Shaping a Minibinder to a GGDEF Domain

A phenylalanine at the end of a β-strand, just ahead of two glycines, is the landmark of this site on the GGDEF domain-containing protein of Liquorilactobacillus nagelii. The binder is a 79-residue minibinder with one strand and three helices. All structures and outcomes below are computed predictions, plausible but untested by experiment.

Target sequence: MMIDLDNFKRVNDQFGHLEGNHLLQAFAKKLRLYFEVRYHEKVRVFRFGGEEFCIVLKGVTIDDAYATIWEFEELLKKEDYLTTGGQSVVISFSGGIARADPENNIHEAIRNADAAVYLAKSNGRAQIICPDCSID

Starting binder: NDDNLVFIAVWFPGSPRDPEYREGIRGLLAYLVLAWWRGDESGNKLFEEFEELVDEDLDDEEFYEKVERLIEAFRERRQ

Computed backbone of the complex, before any changes:
């Protein structure tokens, strides 16, 4: 059975809120570890909603950041989450990436990353939108 | 050799909070990230508490209660 994390309400409905919380915690730990091993002190990961995370990278190109989060999503597909009942869950997510000049437009960059996530959701989910990347 | 920040937002659908909560969290995030950029995060209690939330074992009510308290503390600090 495949369940898209972009629709977290369905995970809670199908497996209960306790299982949903465990899934989010497992996701958060994997996300943080994946980025910290690669970027060390250049990265901070924040969680500011039950289902909302922000990764902030210092001194990393936007194309490199895009490649890393894309690789992370591919890794999630290979490491299925197993529920308490032994069912396999395929994890995917929507992402948005924005570049900031921290002295001039940090608030705008946060809003732009947020808007990119909404665009990813409306375009069919399970994708990462990066307006400032080299990708068409 | 890049002096810029890159934000990667990873959101699951349907943030359950109103626009005021979202604006509050964006303001707090901007403040904390700027502190980190400037090297002022050491000893900053808001930064330490917010960073701990990433993988804490909390249910939704506990999580949002903590975040709302952090936003309120941030607003009082700004005057």
């Amino acid at each position: 059975m495949m369940i898209d994390l972009d629709n977290f309400k369905r995970v809670n409905d199908q497996f209960g809120h306790l299982e949903g919380n465990h899934l989010l915690q497992a996701f958060a730990k994997k996300l943080r570890l994946y980025f910290e091993v690669r970027y060390h002190e250049k990265v901070r990961v924040f969680r500011f909603g039950g289902e909302e995370f922000c990764i902030v990278l210092k001194g990393v190109t936007i194309d490199d950041a895009y490649a890393t989060i894309w690789e992370f999503e591919e890794l999630l597909k290979k490491e299925d989450y197993l529920t308490t009942g032994g069912q396999s869950v395929v994890i995917s997510f929507s992402g948005g990436i924005a570049r900031a000049d921290p002295e001039n437009n940090i608030h705008e960059a946060i809003r732009n990353a947020d808007a990119a996530v909404y665009l990813a959701k409306s375009n069919g989910r399970a994708q990462i939108i990066c307006p400032d990347c080299s990708i068409d | 050799n890049d002096d810029n920040l890159v934000f990667i937002a990873v959101w699951f659908p349907g943030s359950p909070r109103d626009p005021e909560y979202r604006e509050g969290i964006r303001g707090l995030l901007a403040y904390l990230v700027l502190a980190w950029w400037r090297g002022d995060e050491s000893g900053n209690k808001l930064f330490e508490e917010f960073e701990e939330l990433v993988d804490e074992d909390l249910d939704d009510e506990e999580f949002y209660e903590k975040v709302e308290r952090l936003i309120e503390a941030f607003r009082e600090r700004r005057q």

That landmark is target Phe48, and all three binder helices reach it. The binder's strand runs between two target strands, hydrogen-bonding to the backbone of each. Every step introduces mutations into the parent sequence, meaning the best binder so far.

Benchmarked against the parent sequence, the I25V+W36D+D57V variant ranks lower for predicted binding. In the first helix, binder Trp36 lies across target Lys42, Val43, Arg44, Val56 and Lys58. Aspartate forms salt bridges with Arg44 and Lys58 but gives up that broad cover, probably a poor exchange. Binder Val25 still meets target Phe48, and Val57 adds target Asn21. The variant is discarded.

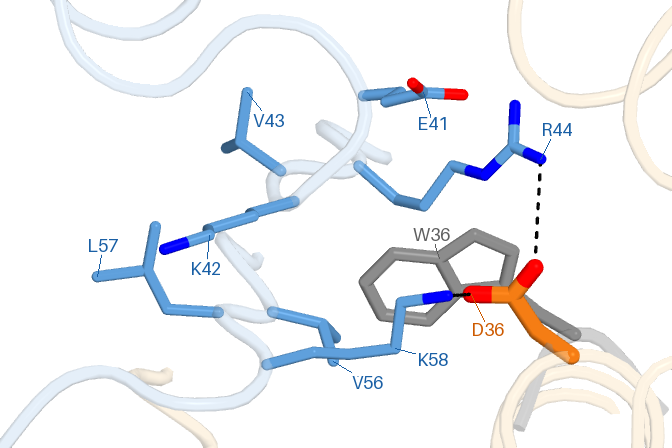
W36D beside target Lys42, Arg44, Val56 and Lys58, with the old side chain gray, the new one orange and target residues blue. These views use one predicted model apiece and draw its polar contacts as dashes; the discussion ignores those that don't recur across predictions.

Once V6D+F12Y+I25Y is in the sequence, affinity is expected to be far lower. Binder Val6, in the strand, rests against target Ile62 and Ala65; aspartate leaves both, and its backbone pairs with Ala100 instead of Leu57. Binder Tyr12 abandons the hydrophobic group around target Leu24, Phe27 and Phe93 for a backbone hydrogen bond to Asp114, while Tyr25 stays by Phe48. The strand appears displaced, perhaps by a charge in a nonpolar spot. The parent stays.

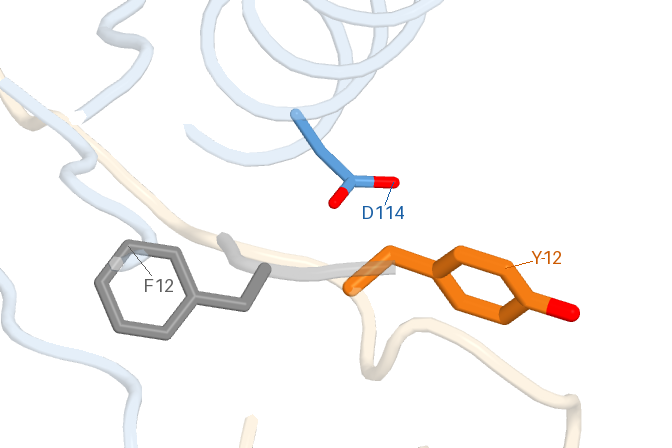
F12Y near target Asp114, with the old binder laid onto the new pose.

If the binder undergoes F7R+Y21R+L58R, its complex is predicted to form far less readily. The model cannot place this variant reliably, so its contacts are unknown. In the parent, which is retained, binder Phe7 sits among target Val56, Ala100, Ile106 and Ile110, and binder Tyr21 hydrogen-bonds to the Phe48 backbone. Burying arginine at position 7 is a plausible cause, though untested alone.

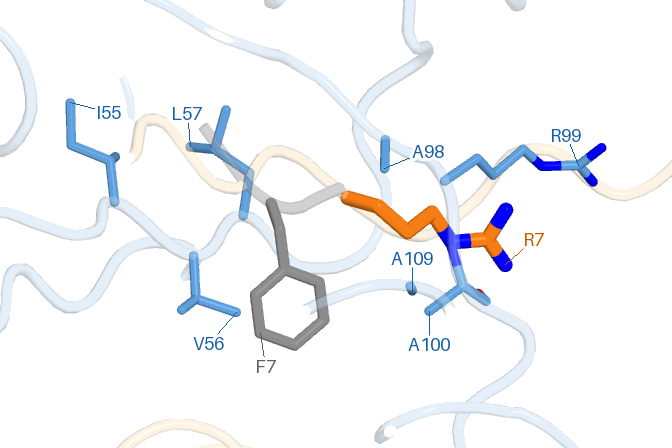
F7R near target Val56, Ala100 and Ala109, with the variant laid onto the earlier design's pose.

The A30R variant is likely on par with the parent in modelled binding. At this first-helix position, arginine touches target Ile106 and His107 just as alanine does. The site seems to have room for a long side chain without rewarding it, and Ala30 remains.

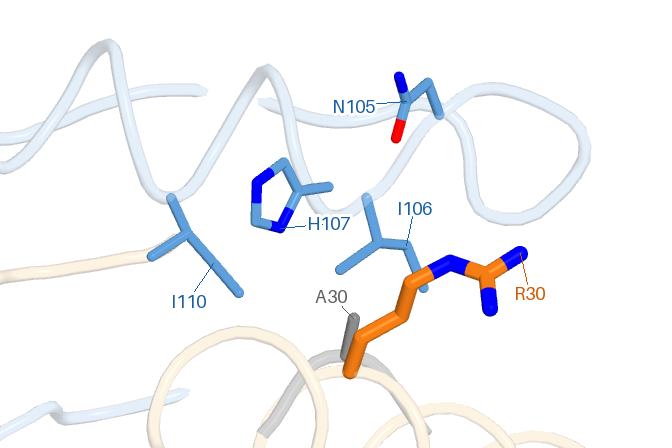
A30R beside target Ile106 and His107.

For this binder, D57E is predicted to be about neutral. The longer acidic side chain, in the loop after the second helix, keeps target Gln25 and also reaches Asn21 and His22. It forms no salt bridge, which may be why the extra reach counts for little. Asp57 is kept.

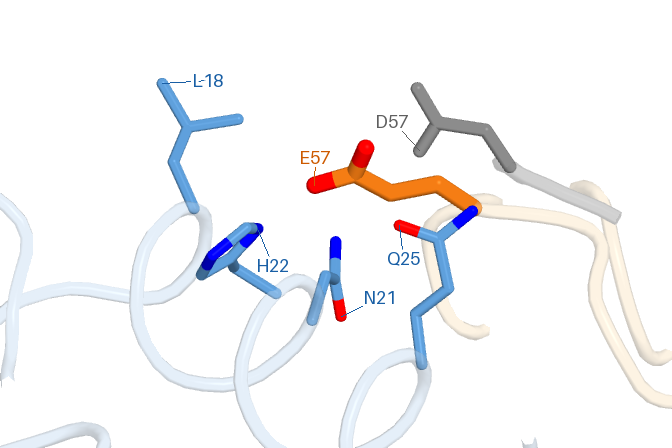
D57E beside target Asn21, His22 and Gln25.

Set against the parent, A9F+W11R ranks higher for predicted binding. Binder Ala9 offers only a methyl group to target Ala113. Phenylalanine keeps the backbone bond to Gly96 and extends to Phe48, Cys54, Ile110 and Val117, apparently filling vacant hydrophobic space. Binder Arg11 gives up tryptophan's contact with target Tyr118 but gains a salt bridge to Glu52 and a backbone bond to Ser94, despite lying near the positive Lys121. Either mutation could be responsible, and both enter the parent sequence.

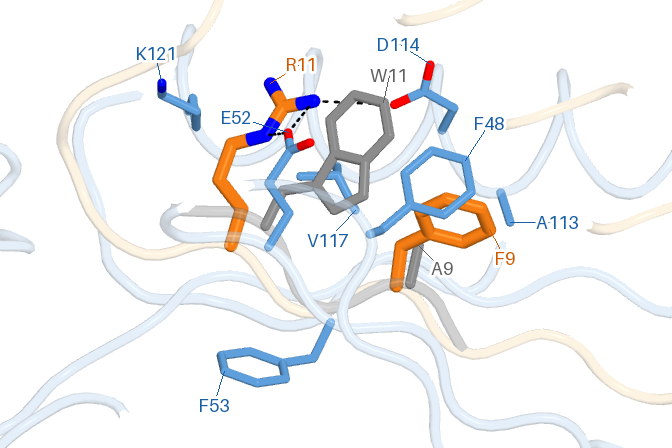
A9F+W11R among target Phe48, Glu52, Ala113, Val117 and Lys121.

With V6S+Y21H in place, expected affinity is lower. Binder Ser6 keeps the backbone pairing with target Leu57 and hydrogen-bonds to Val60, but loses Ile62 and Ala65, as aspartate did. Binder His21, shorter than tyrosine, drops the bond to the Phe48 backbone and finds no lasting partner. Both losses may matter, and neither mutation is adopted.

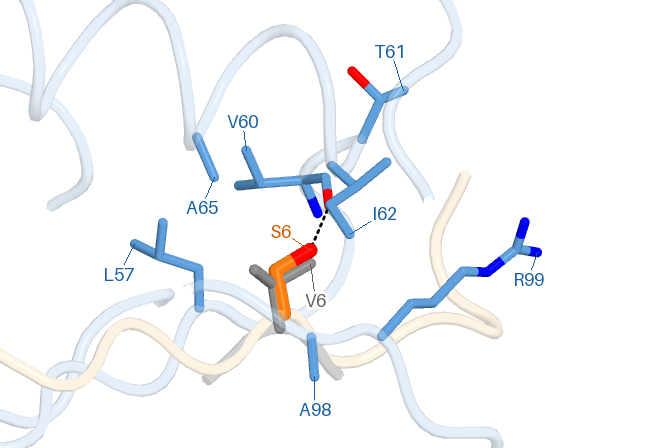
V6S near target Leu57, Val60, Ile62 and Ala65.

A binder carrying F9T+S15K+I25F is predicted to form its complex less readily. Binder Thr9 retains target Ala113 and Val117 but no longer reaches Phe48, Cys54 or Ile110, probably reopening the space the ring filled. Binder Lys15 makes no persistent contact, and Phe25 adds target Arg47 without rescuing the variant. The parent is unchanged.

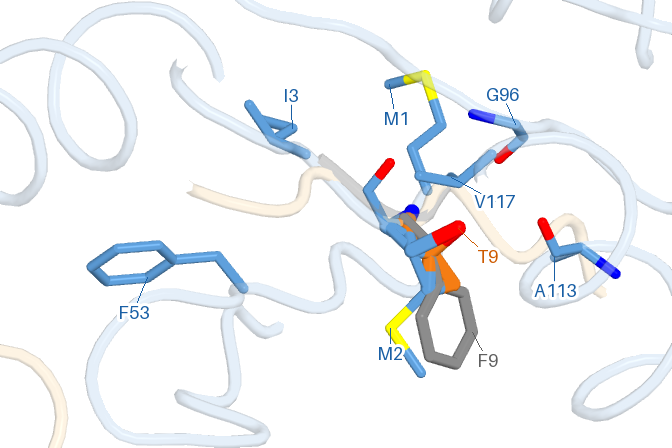
F9T near target Gly96, Ala113 and Val117.

P13G gives a binder that the model expects to be tighter than its parent. In the loop after the strand, binder Pro13 presses against target Leu5 and Asp6, whereas glycine only grazes them. Binder Phe12 now meets Leu5 while leaving Ile91. Glycine's backbone freedom may let the loop settle more comfortably, though the contacts do not establish this. The mutation, tested alone, is carried forward.

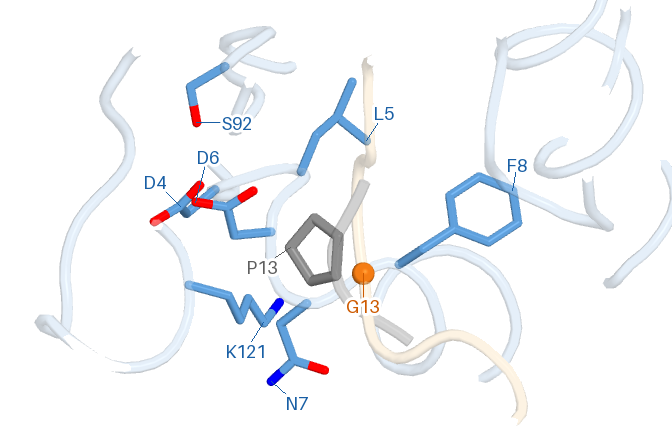
P13G beside target Leu5, Asp6 and Phe8.

F47I makes essentially no difference to computed binding. In the binder's second helix, isoleucine touches target Arg44 and Phe46 as phenylalanine does, suggesting that this patch does not require an aromatic ring. The parent keeps Phe47.

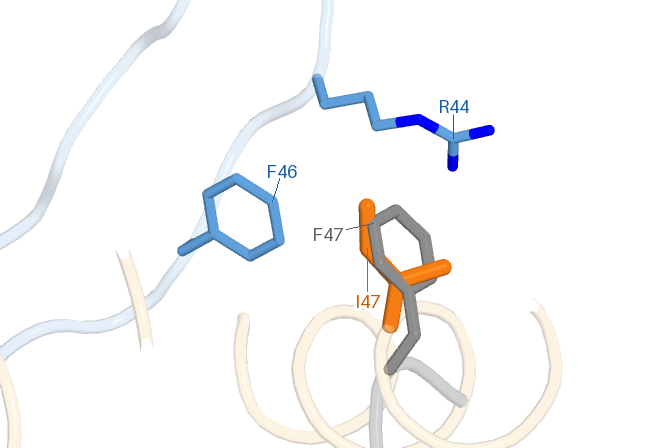
F47I against target Arg44 and Phe46.

Compared with the parent, F9I+W36A+E51D ranks far lower for predicted binding. Binder Ile9 is hydrophobic yet misses target Phe48 and Ile110. Binder Ala36 retains only Arg44 from tryptophan's broad footprint. Binder Asp51 moves its salt bridge from target Arg44 to Arg32 and leaves Phe46. Shrinking three side chains probably uncovers too much surface, and the variant is dropped.

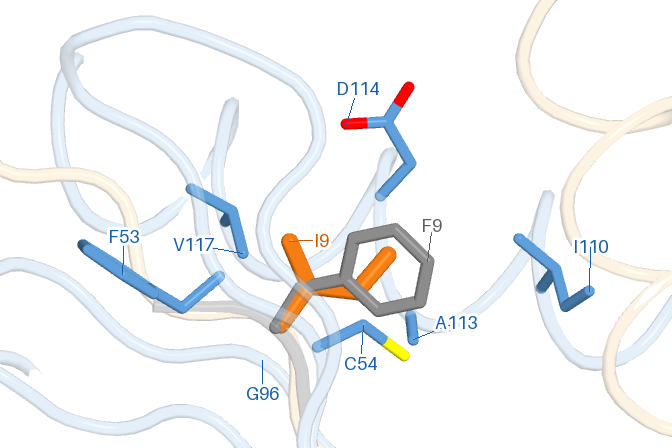
F9I among target Cys54, Ala113, Asp114 and Val117.

Once the sequence contains N4S+F7V+R17V, affinity is expected to fall sharply. Binder Ser4 preserves the backbone bond to target Gly59, and position 17 has no stable partner before or after. Suspicion therefore falls on binder Val7, which still pairs with target Ala98 and touches Ile110 but loses Val56, Ala100 and Ile106. The parent stands.

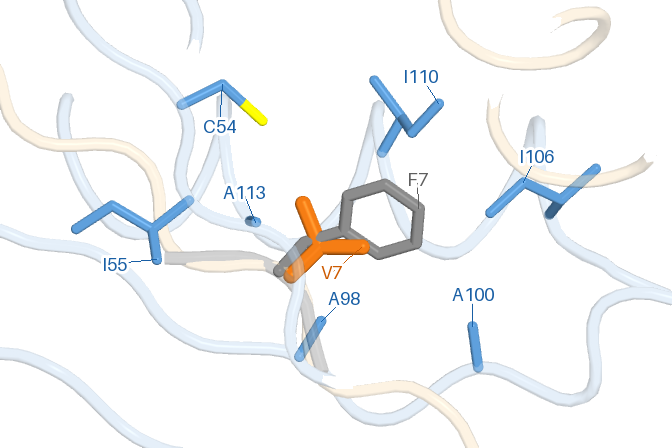
F7V near target Ala100, Ile106, Ile110 and Ala113.

If the binder acquires D2P+G14D+F47L, the complex is predicted to form more readily. Binder Pro2 brushes target Gly59, Asp14 lies loosely by Glu51 and Lys121, and Leu47 keeps Phe46 while releasing Arg44 in this model. Elsewhere, binder Val33 gains Phe46. These small shifts do not clearly explain the improvement. All three mutations pass into the parent.

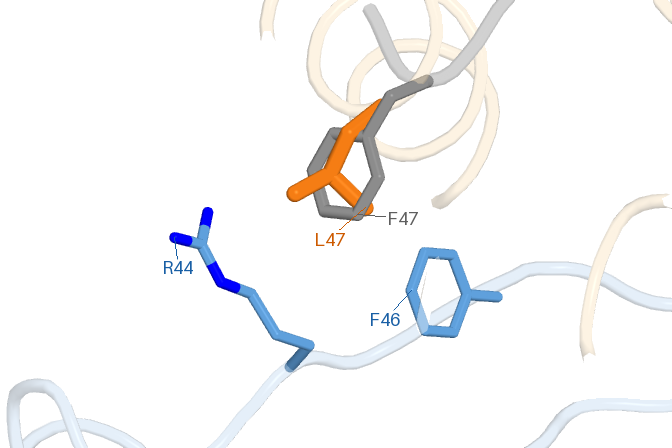
F47L beside target Arg44 and Phe46.

The D55E+D60P variant is likely looser than the parent, according to the model. Binder Glu55 reproduces aspartate's contacts with target Gln25, Lys29 and Arg32. In the third helix, binder Pro60 touches target Gly50 but removes a salt bridge to Arg47, and binder Tyr21 and Phe63 both lose their hold on Phe48. Proline is thus the likelier cause, and both aspartates stay.

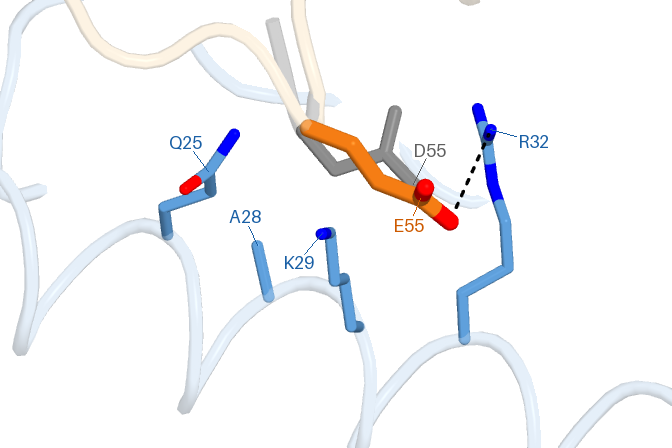
D55E beside target Gln25, Lys29 and Arg32.

For this binder, F12V+S15R+V33M is predicted to help binding. Binder Val12 touches fewer residues than phenylalanine, but keeps target Leu24, Phe27 and Phe53, adds Phe8 and preserves the backbone bond to Glu51. Binder Arg15 forms a salt bridge with that glutamate, which serine cannot do. Binder Met33 holds target Phe46 and Val56 but leaves Ile106. The new charge pair may contribute, although no mutation is isolated. This variant becomes the parent.

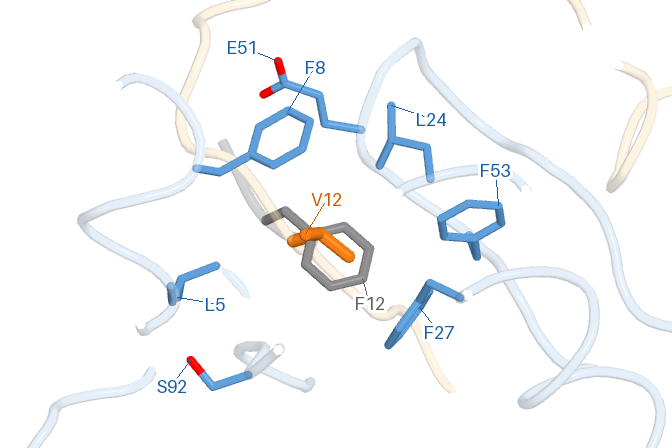
F12V among target Phe8, Leu24, Phe27 and Phe53.

Judged against the parent, F7I+L58Y+F63W ranks far lower for predicted binding. Like valine, binder Ile7 loses target Val56, Ala100 and Ile106, sitting instead by Ala109, Ile110 and Ala113. Binder Trp63 keeps target Arg47 but leaves Phe48 and Gly49, so a larger ring here yields less contact. Binder Tyr58 remains peripheral. None is retained.

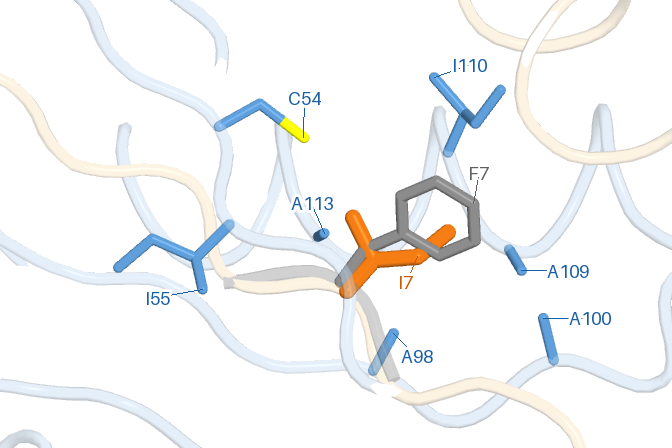
F7I near target Ala109, Ile110 and Ala113.

With P2F+N4T+F7L introduced, expected affinity is much lower. Binder Leu7 preserves more of the pocket than isoleucine, including target Val56 and Ala100, but still misses Ile106. Binder Phe2 loses target Gly59 and Val60, and Thr4 loses the backbone bond to Gly59. Both a poorer pocket fit and a loosened N-terminus may contribute. The parent is kept.

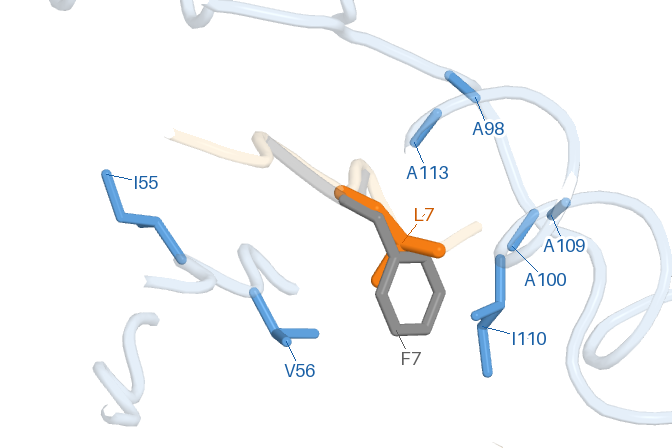
F7L near target Val56, Ala100, Ala109 and Ile110.

If the binder undergoes D59E, its complex is predicted to form about as readily. Either acid in this loop merely skims target Asn21, so an extra methylene presumably has little to act on. Asp59 stays.

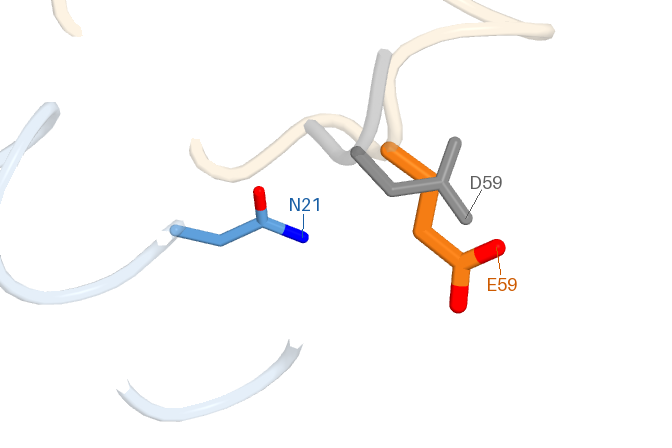
D59E near target Asn21.

The best design overall combines A9F+W11R, P13G, D2P+G14D+F47L and F12V+S15R+V33M. It is predicted to bind far better than the starting binder, with a confidently modelled interface.

Final binder: NPDNLVFIFVRVGDRPRDPEYREGIRGLLAYLMLAWWRGDESGNKLLEEFEELVDEDLDDEEFYEKVERLIEAFRERRQ

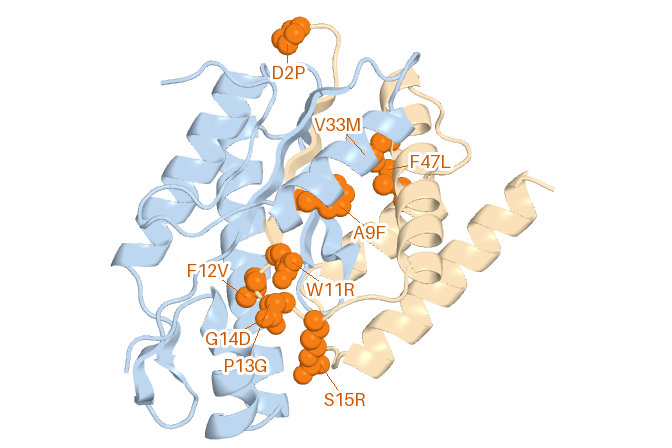
The whole final complex, with the target pale blue, the binder pale orange and side chains that differ from the start as orange spheres.

The predictions favor a binder strand that pairs with the target backbone on both sides and carries well-fitted hydrophobic side chains. Since most mutations come in groups, individual preferences are inferences. Binder Phe7 suits the pocket of target Val56, Ala100, Ile106 and Ile110; every variant replacing it fares far worse, even with another hydrophobic residue. Binder Phe9 spans target Phe48, Ile110 and Ala113 as smaller residues do not. Position 6 favors nonpolar valine against target Ile62 and Ala65, and valine suffices at 12.

Around this core, the predictions favor flexible glycine at binder position 13, Trp36 over target Arg44, Val56 and Lys58, and Tyr21, Ile25 and Phe63 around target Phe48. Position 47 accepts aliphatic or aromatic side chains. Charges fit where they have partners: binder Arg11 by target Glu52, Arg15 by Glu51, Glu51 by Arg44, Asp55 by Arg32 and Asp60 by Arg47. The changes to avoid are polar groups at the strand's hydrophobic positions, smaller replacements for its phenylalanines or for Trp36, and probably proline at 60. Lengthening the side chains tried at 30, 57 and 59 brings no predicted gain.